# Editing a minibinder against a Bacillus HicB-like antitoxin domain protein

The target is a Bacillus protein containing a HicB-like antitoxin domain of a toxin-antitoxin system.

Target sequence: MNNINNYKDFYSFTAILEQYPDETVWSVSFPDLPGCHSQGETIQEAIQKAQNALGSILYSYETDNMTIPNSTPPEQIVLDNELYEDVSKKVMVQINVHMPLYRKAINNKAIKKTLTIPQWLNELALKENINFSQVLQDALREQLNIKLPYDKNYNIKTNNN

Starting minibinder: MKLTLEELMEKAKELSEGYEPQLIVFQDKNGNPIELRISIDIPDEKIKKEVFSLVEDIVDVLN

The two are predicted to dock like this:
């Protein structure tokens, strides 16, 4: 259960957003995290997707017991196009991620289960508009003796009047 | 009427005041860093669009 690498709850890494003259997208890379990439059609979208990509790759480091590199401050990163043939628009953004919230979101991901039940039971449940998924989850929590309503934060669909 | 770089940066800061700032770094034509601290997690979608429109204008002025 516990990781031996003392992973932190907060990380901040510099992302580089680039848009080349003939492209409409902003491509995102992280100098300190090879393989962490994203794309957006606007700077805003690119930043949002970069935050998700950052959380995802850091989670992979945690689950694989890998050492997470130190982040390089943005002032130490040089955006130099003189040696490169194409001039791009560049923006550096310091992306923050709060891992506990990200870990929680991943662990609450719904999965599909294929089950069979007697036809008479299925027909009665459908007639009563039973939510099969909710009933199953409630029953599993009861059998597992889980007291905390872990899925409460997703879809507060109803307020009373 | 076209805003100067300084006016664009100031307006972006004012619109995002009261929200947690995030650092965006630009480089001018000479490679000097220009830092803008603004919020990017603004709950009001209209204000967020205005802030990012100004950020895009800043990028255009510098490039």
């Amino acid at each position: 259960m516990n990781n031996i690498n003392n992973y932190k709850d907060f990380y901040s890494f510099t992302a580089i957003l680039e848009q080349y003259p003939d492209e409409t997208v902003w491509s995102v890379s992280f100098p300190d995290l090879p393989g962490c990439h994203s794309q957006g059609e606007t700077i805003q979208e690119a930043i949002q997707k970069a935050q998700n990509a950052l959380g995802s790759i850091l989670y992979s480091y945690e689950t694989d017991n890998m050492t997470i590199p130190n982040s390089t401050p943005p002032e130490q990163i040089v955006l130099d196009n003189e040696l490169y043939e194409d001039v791009s628009k560049k923006v550096m953004v310091q992306i923050n991620v709060h891992m506990p919230l990200y870990r929680k979101a991943i662990n609450n991901k719904a999965i599909k289960k294929t089950l069979t039940i007697p036809q008479w039971l299925n027909e009665l449940a459908l007639k009563e508009n039973i939510n099969f998924s909710q009933v199953l989850q409630d029953a599993l929590r009861e059998q597992l003796n889980i007291k905390l309503p872990y899925d409460k934060n997703y879809n507060i669909k109803t307020n009373n009047n | 009427m076209k805003l100067t770089l300084e006016e664009l940066m100031e307006k972006a800061k004012e619109l995002s005041e009261g929200y947690e700032p995030q650092l965006i770094v630009f480089q001018d034509k000479n490679g000097n860093p220009i830092e803008l601290r603004i919020s990017i997690d603004i709950p009001d979608e209209k204000i967020k669009k205005e802030v990012f429109s100004l950020v895009e204008d800043i990028v255009d002025v510098l490039n």

Every structure and every effect on binding described here comes from computation, not experiment.

## 1. E45D

Under the E45D variant, interaction with the target is predicted to be strongly disfavoured. Glu45, in the binder's second helix, only grazes target Gln44. Aspartate keeps the charge on a shorter side chain, yet the binder can no longer be placed reliably. So faint a contact does not explain the loss, and the starting sequence remains the working design.

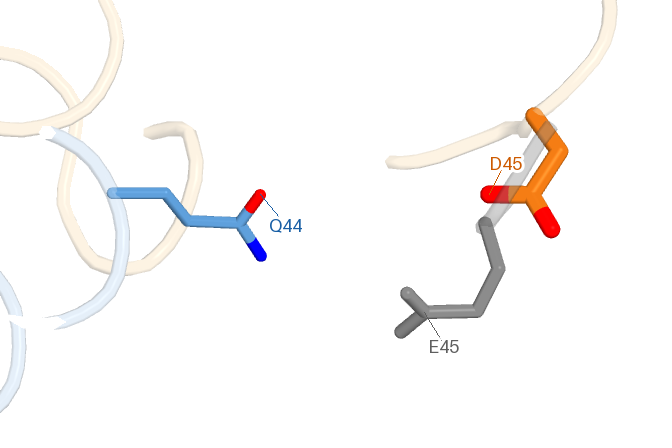
E45D laid onto the earlier pose near target Gln44, with the old side chain in gray, the new one in orange and target residues in blue. Each close-up shows one of several predicted models, with close polar atoms joined by dashes; some don't hold up in repeat predictions, and the text doesn't count them.

## 2. V25P

All told, the V25P variant is expected to bind the target more weakly. Val25, in the binder's first strand, rests against target Pro74 and Met92 and forms a backbone hydrogen bond with Met92. Proline has no amide hydrogen to donate and fits strands poorly, which may be why no dependable pose emerges. Valine stays.

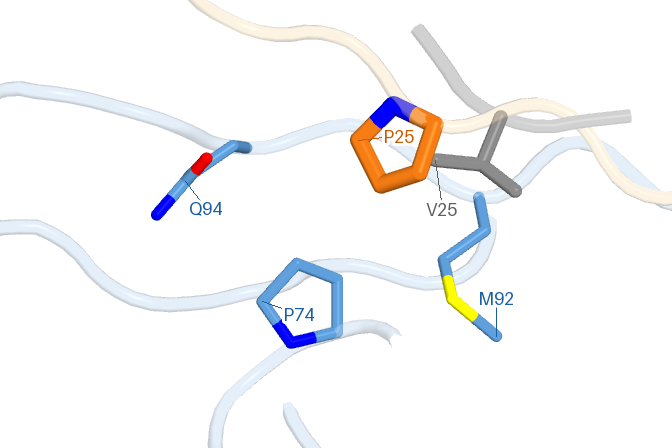
V25P with target Pro74, Met92 and Gln94.

## 3. E45L

The E45L variant probably binds the target far worse, according to the prediction. Leucine puts a hydrophobic group where the binder's glutamate brushes polar target Gln44, and the binding arrangement becomes uncertain. Again the contacts offer no clear cause, and the edit is dropped.

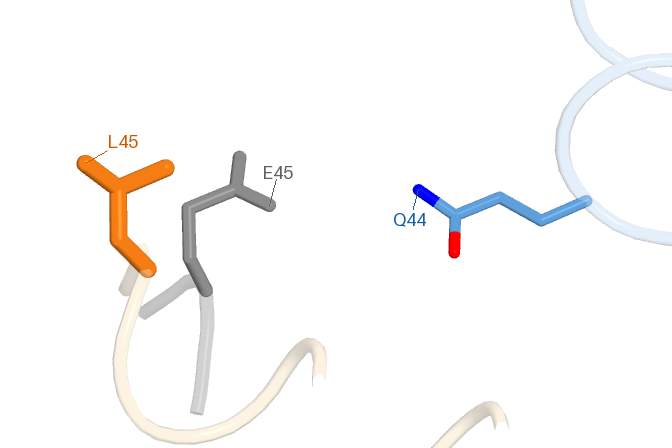
E45L laid onto the earlier pose near target Gln44.

## 4. V59G

The sequence containing V59G is modelled to bind the target much more loosely. Val59, in the binder's second helix, sits against target Trp26 and Lys89. Glycine removes that hydrophobic surface and tends to destabilize helices, and either effect could account for the lack of a well-defined complex. Val59 is retained.

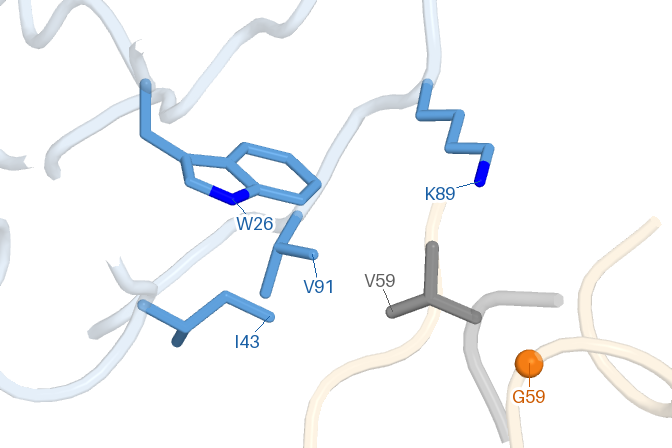
V59G laid onto the earlier pose among target Trp26, Ile43, Lys89 and Val91.

## 5. L23M

When L23M is introduced into the working design, predicted binding is greatly weakened. Leu23, in the binder's first strand, engages the target through a backbone hydrogen bond with Gln94. Methionine is also hydrophobic and could in principle keep that bond, so the contacts do not reveal why its pose is unreliable. The edit is set aside.

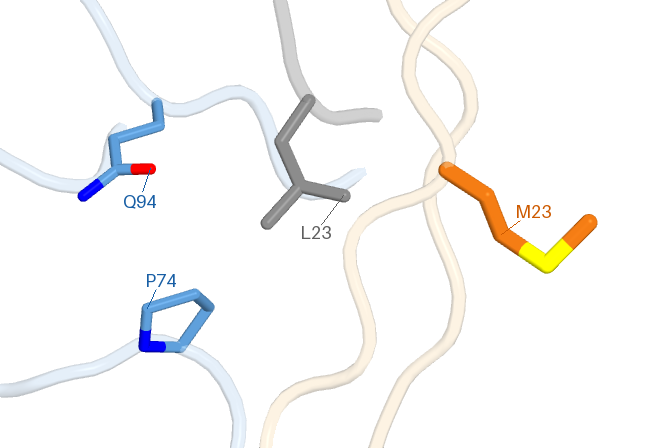
L23M laid onto the earlier pose beside target Pro74 and Gln94.

## 6. L23K

Under the L23K variant, interaction with the target is predicted to be strongly favoured. Binder Lys23 keeps leucine's backbone pairing with target Gln94 and adds further hydrogen bonding to that residue. It also lies against target Pro74 and forms a salt bridge with Glu75. A long chain with a positive tip seems to suit this spot, offering a charge partner that neither leucine nor methionine can supply.

The pose shifts as well. Binder Glu56 gains a hydrogen bond to the backbone of target Ile43, while binder Gln22 and Lys48 lose their packing against target Gln94 and Gln44, respectively. The salt bridge from binder Asp60 to target Lys89 also lapses. This candidate becomes the working design.

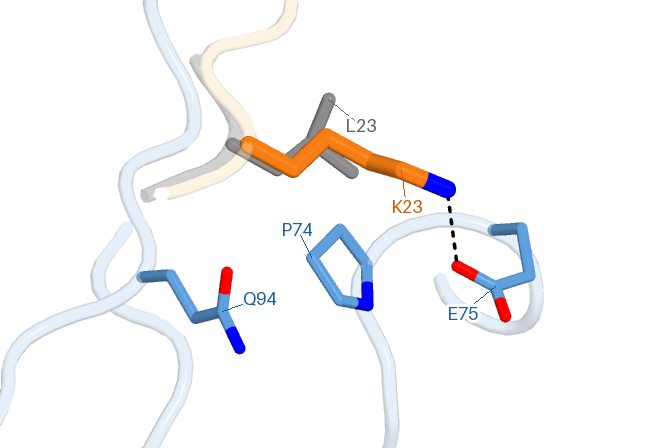
L23K with target Pro74, Glu75 and Gln94, the old binder laid onto the new pose.

## 7. V25N

All told, the V25N variant is computed to bind the target much more weakly. Like valine, binder Asn25 touches target Met92 and pairs with its backbone. However, binder Lys23 loses target Pro74 and Glu75, and binder Gln22 loses its hydrogen bond to the Gln94 backbone. The return of the salt bridge between binder Asp60 and target Lys89 does not compensate. Valine, hydrophobic and well suited to strands, may hold its neighbours in position, and it stays.

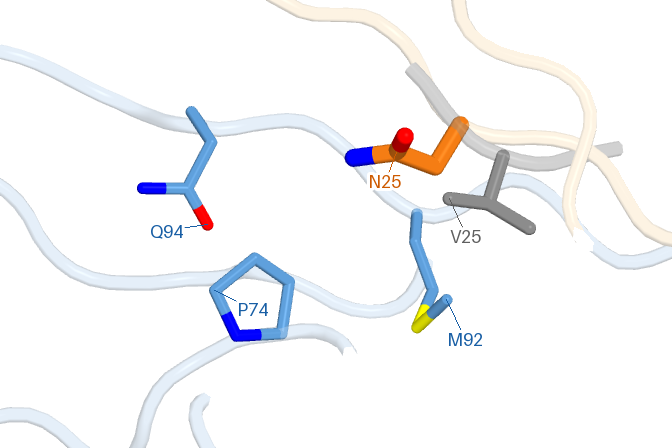
V25N with target Pro74, Met92 and Gln94.

## 8. E20D

The E20D variant probably binds the target about equally well, by the prediction. Position 20 lies in a binder loop, where neither acid makes lasting contact with the target, so shortening it plausibly matters little. The working design keeps Glu20.

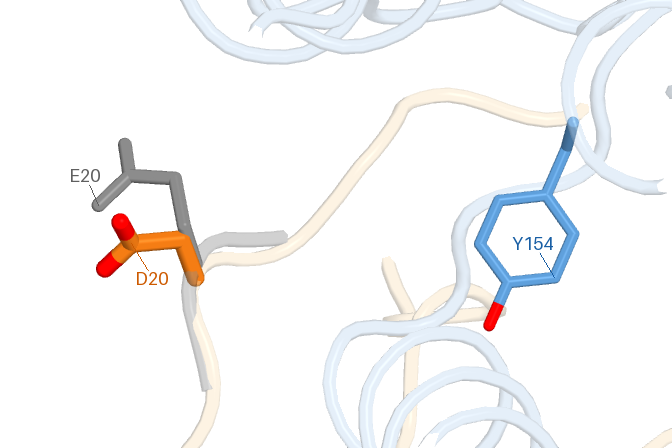
E20D with target Tyr154.

## 9. N63E

The sequence containing N63E is expected to bind the target with essentially unchanged tightness. Asn63, the binder's last residue, leans on target Lys89. Glutamate preserves that contact and adds a salt bridge, but an ion pair at a chain end may be too mobile or too exposed to water to contribute much. The edit is not adopted.

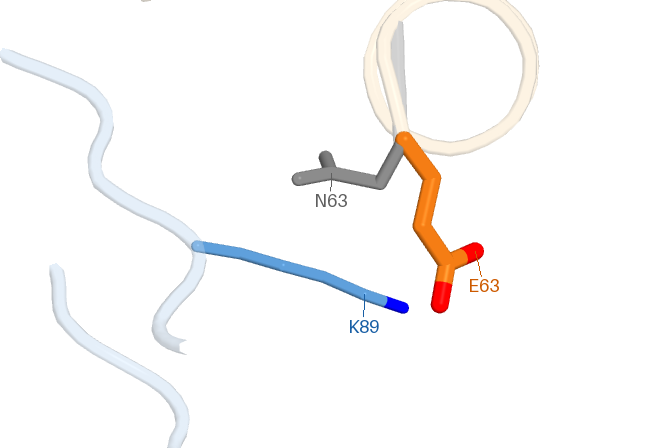
N63E beside target Lys89.

## 10. K49R

When K49R is introduced into the working design, modelled binding is left essentially unchanged. Lysine and arginine both carry a positive charge, and from this spot on the binder's second helix each merely skims target Gln44. Lys49 remains.

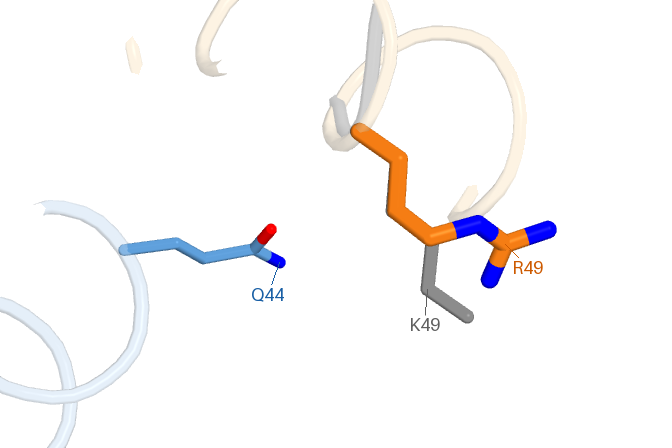
K49R near target Gln44.

## 11. E45K

Under the E45K variant, interaction with the target is predicted to be largely unaffected. Reversing the charge at binder position 45 trades a glancing contact with target Gln44 for equally faint ones with Glu142 and Asn145. The working design apparently does not depend on an acid here, though Glu45 is kept.

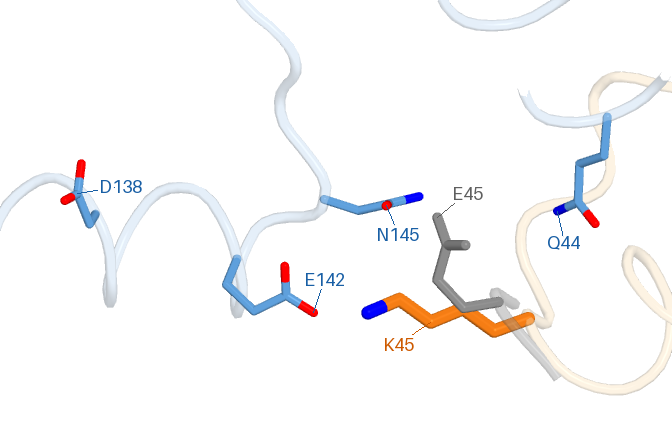
E45K with target Gln44, Asp138, Glu142 and Asn145.

## 12. D60E

All told, the D60E variant is computed to bind the target no differently. Asp60, near the end of the binder's second helix, now only brushes target Lys89, and the longer glutamate finds no consistent partner. The charge is conserved and there seems to be little contact to lose. Asp60 stays.

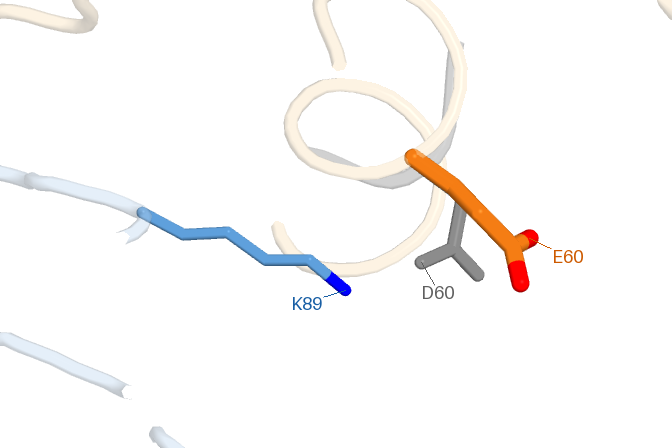
D60E near target Lys89.

## 13. Q22Y

The Q22Y variant probably binds the target far worse, the model indicates. Gln22, in the binder's first strand, hydrogen-bonds to the backbone of target Gln94 and rests against Asn96. Tyrosine keeps the Asn96 contact and hydrogen-bonds there instead of to Gln94. Elsewhere, binder Ile40 comes away from target Ile47, although binder Asp60 regains its salt bridge with Lys89. The bulky ring may disturb how the binder seats, and the edit is discarded.

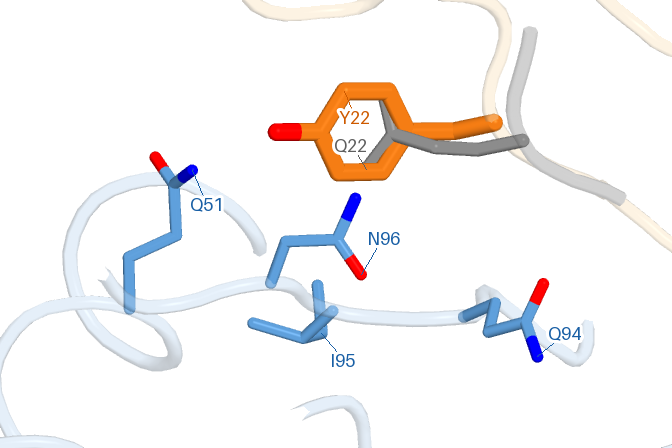
Q22Y with target Gln51, Gln94, Ile95 and Asn96.

## 14. I24G

The sequence containing I24G is predicted to bind the target much more loosely. Ile24 presses against target Val93 from between binder residues 23 and 25, which both pair with the target's strand. Glycine removes this hydrophobic contact and makes the backbone more flexible, likely reasons why no settled pose is found. Isoleucine is retained.

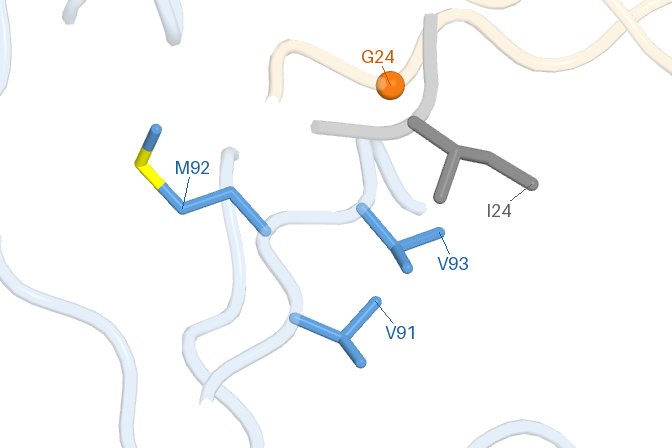
I24G beside target Val91, Met92 and Val93.

## 15. D60I

When D60I is introduced into the working design, computed binding is greatly weakened. Binder Asp60 makes only marginal contact with target Lys89, yet isoleucine leaves the complex poorly defined. Since glutamate is tolerated, negative charge or simply polarity may matter near this lysine, though the contacts cannot establish that. The edit is dropped.

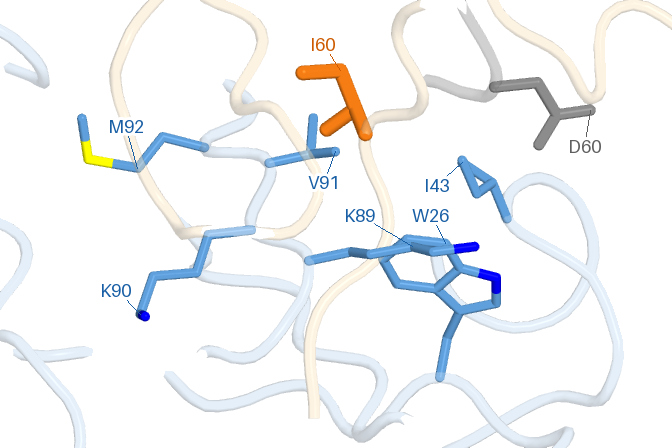
D60I laid onto the earlier pose, with target Trp26, Ile43 and Lys89 through Met92.

## 16. E45D

Under the E45D variant, now made alongside Lys23, interaction with the target is expected to be essentially unaffected. The shorter binder side chain gives up its fleeting contact with target Gln44 and gains no steady replacement. The same edit carries a large predicted penalty in the starting sequence, so its effect seems to depend on the background, perhaps because Lys23 steadies the pose. Glu45 remains.

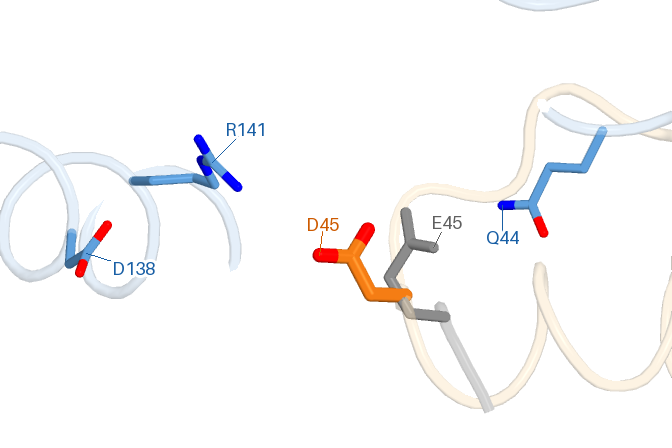
E45D with target Gln44, Asp138 and Arg141.

## 17. D41I

All told, the D41I variant is modelled to bind the target much more weakly. Asp41, in a binder loop, lightly touches target Gln51 and Asn96, and so does isoleucine, leaving the loss unexplained by contacts. A hydrophobic group may be ill suited to these polar neighbours, or the loop may need aspartate for its shape. Asp41 is kept.

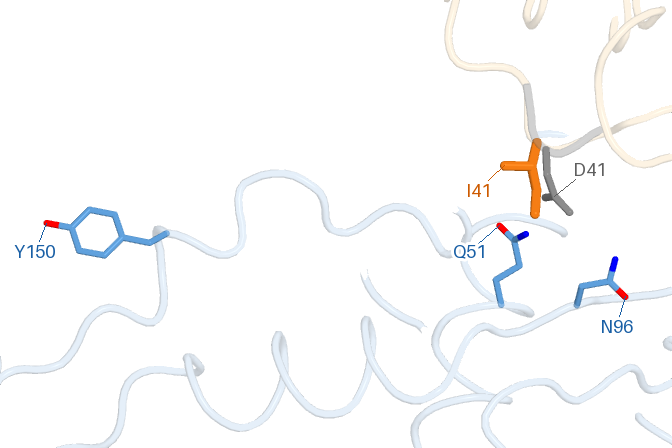
D41I with target Gln51, Asn96 and Tyr150.

## 18. I24Q

The I24Q variant probably binds the target far worse, going by the prediction. Glutamine puts a polar amide where binder Ile24 meets target Val93, and no trustworthy pose results. Together with the glycine candidate, this suggests that the position needs hydrophobic bulk and not just any side chain. Ile24 stays.

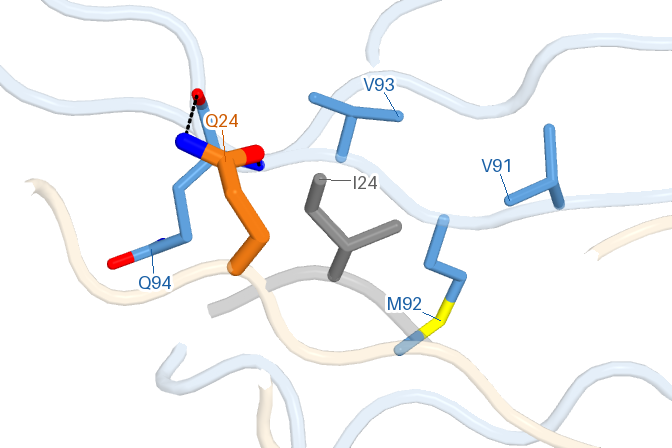
I24Q beside target Val91, Met92, Val93 and Gln94.

## 19. P33R

The sequence containing P33R is predicted to bind the target more tightly. Pro33, in the binder's second strand, has no persistent contact with the target. Arginine reaches across to hydrogen-bond with the backbones of target Pro74 and Ile77, and binder Val25 regains its packing against Pro74. Arginine's length and its ability to donate hydrogen bonds to backbone carbonyls probably explain the gain. This candidate becomes the working design.

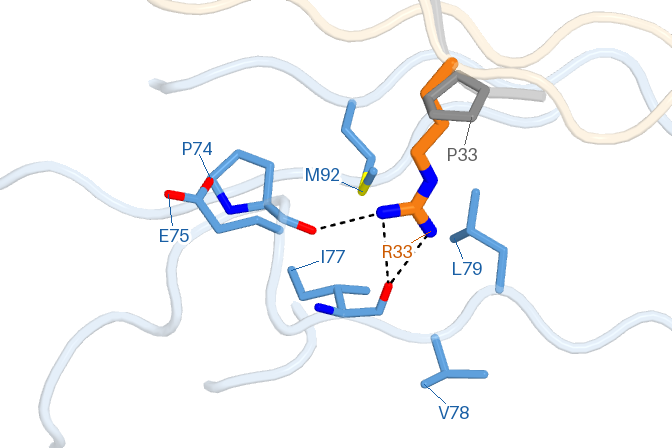
P33R with target Pro74, Glu75, Ile77, Val78, Leu79 and Met92.

## The final design

The best design overall is L23K/P33R, which has a confidently modelled interface and is predicted to bind far better than the start.

Final sequence: MKLTLEELMEKAKELSEGYEPQKIVFQDKNGNRIELRISIDIPDEKIKKEVFSLVEDIVDVLN

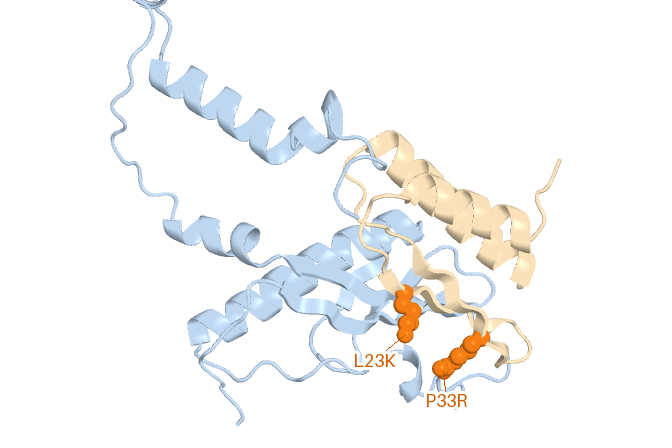
The whole final complex, with the target in pale blue, the binder in pale orange and the side chains changed by L23K/P33R as orange spheres.

## What this target wants from a binder

The predictions favour a binder strand that pairs with the target's strand, as Lys23, Val25 and Gln27 do with the backbones of target Gln94, Met92 and Lys90. Along it, they favour hydrophobic side chains: Ile24 against target Val93, and Val25 against Met92 and Pro74. Binder Phe26 continues the pattern against Val91, though it is untested. Gln22 is preferred to tyrosine beside target Gln94.

Around target Pro74, the predicted gains come from long, positive side chains with specific partners: Lys23 for Glu75, and Arg33 for the Pro74 and Ile77 backbones.

The binder's second helix supplies further hydrophobic contact, with Val59 on target Trp26 and Lys89 and the untested Phe52 and Val55 on Ile43. Binder Ile40 adds packing on target Ile47. At binder positions 41 and 60, the predictions prefer an acid to isoleucine, and in the final model these aspartates engage target Gln51 and Lys89, respectively.

The predictions argue against glycine at binder positions 24 and 59, a polar amide at 24 or 25, proline at 25 and methionine at 23. Conservative swaps at 20 and 49 and an added salt bridge at 63 bring no expected benefit. Neither do the edits at 45, which range from neutral alongside Lys23 to very costly in the starting sequence.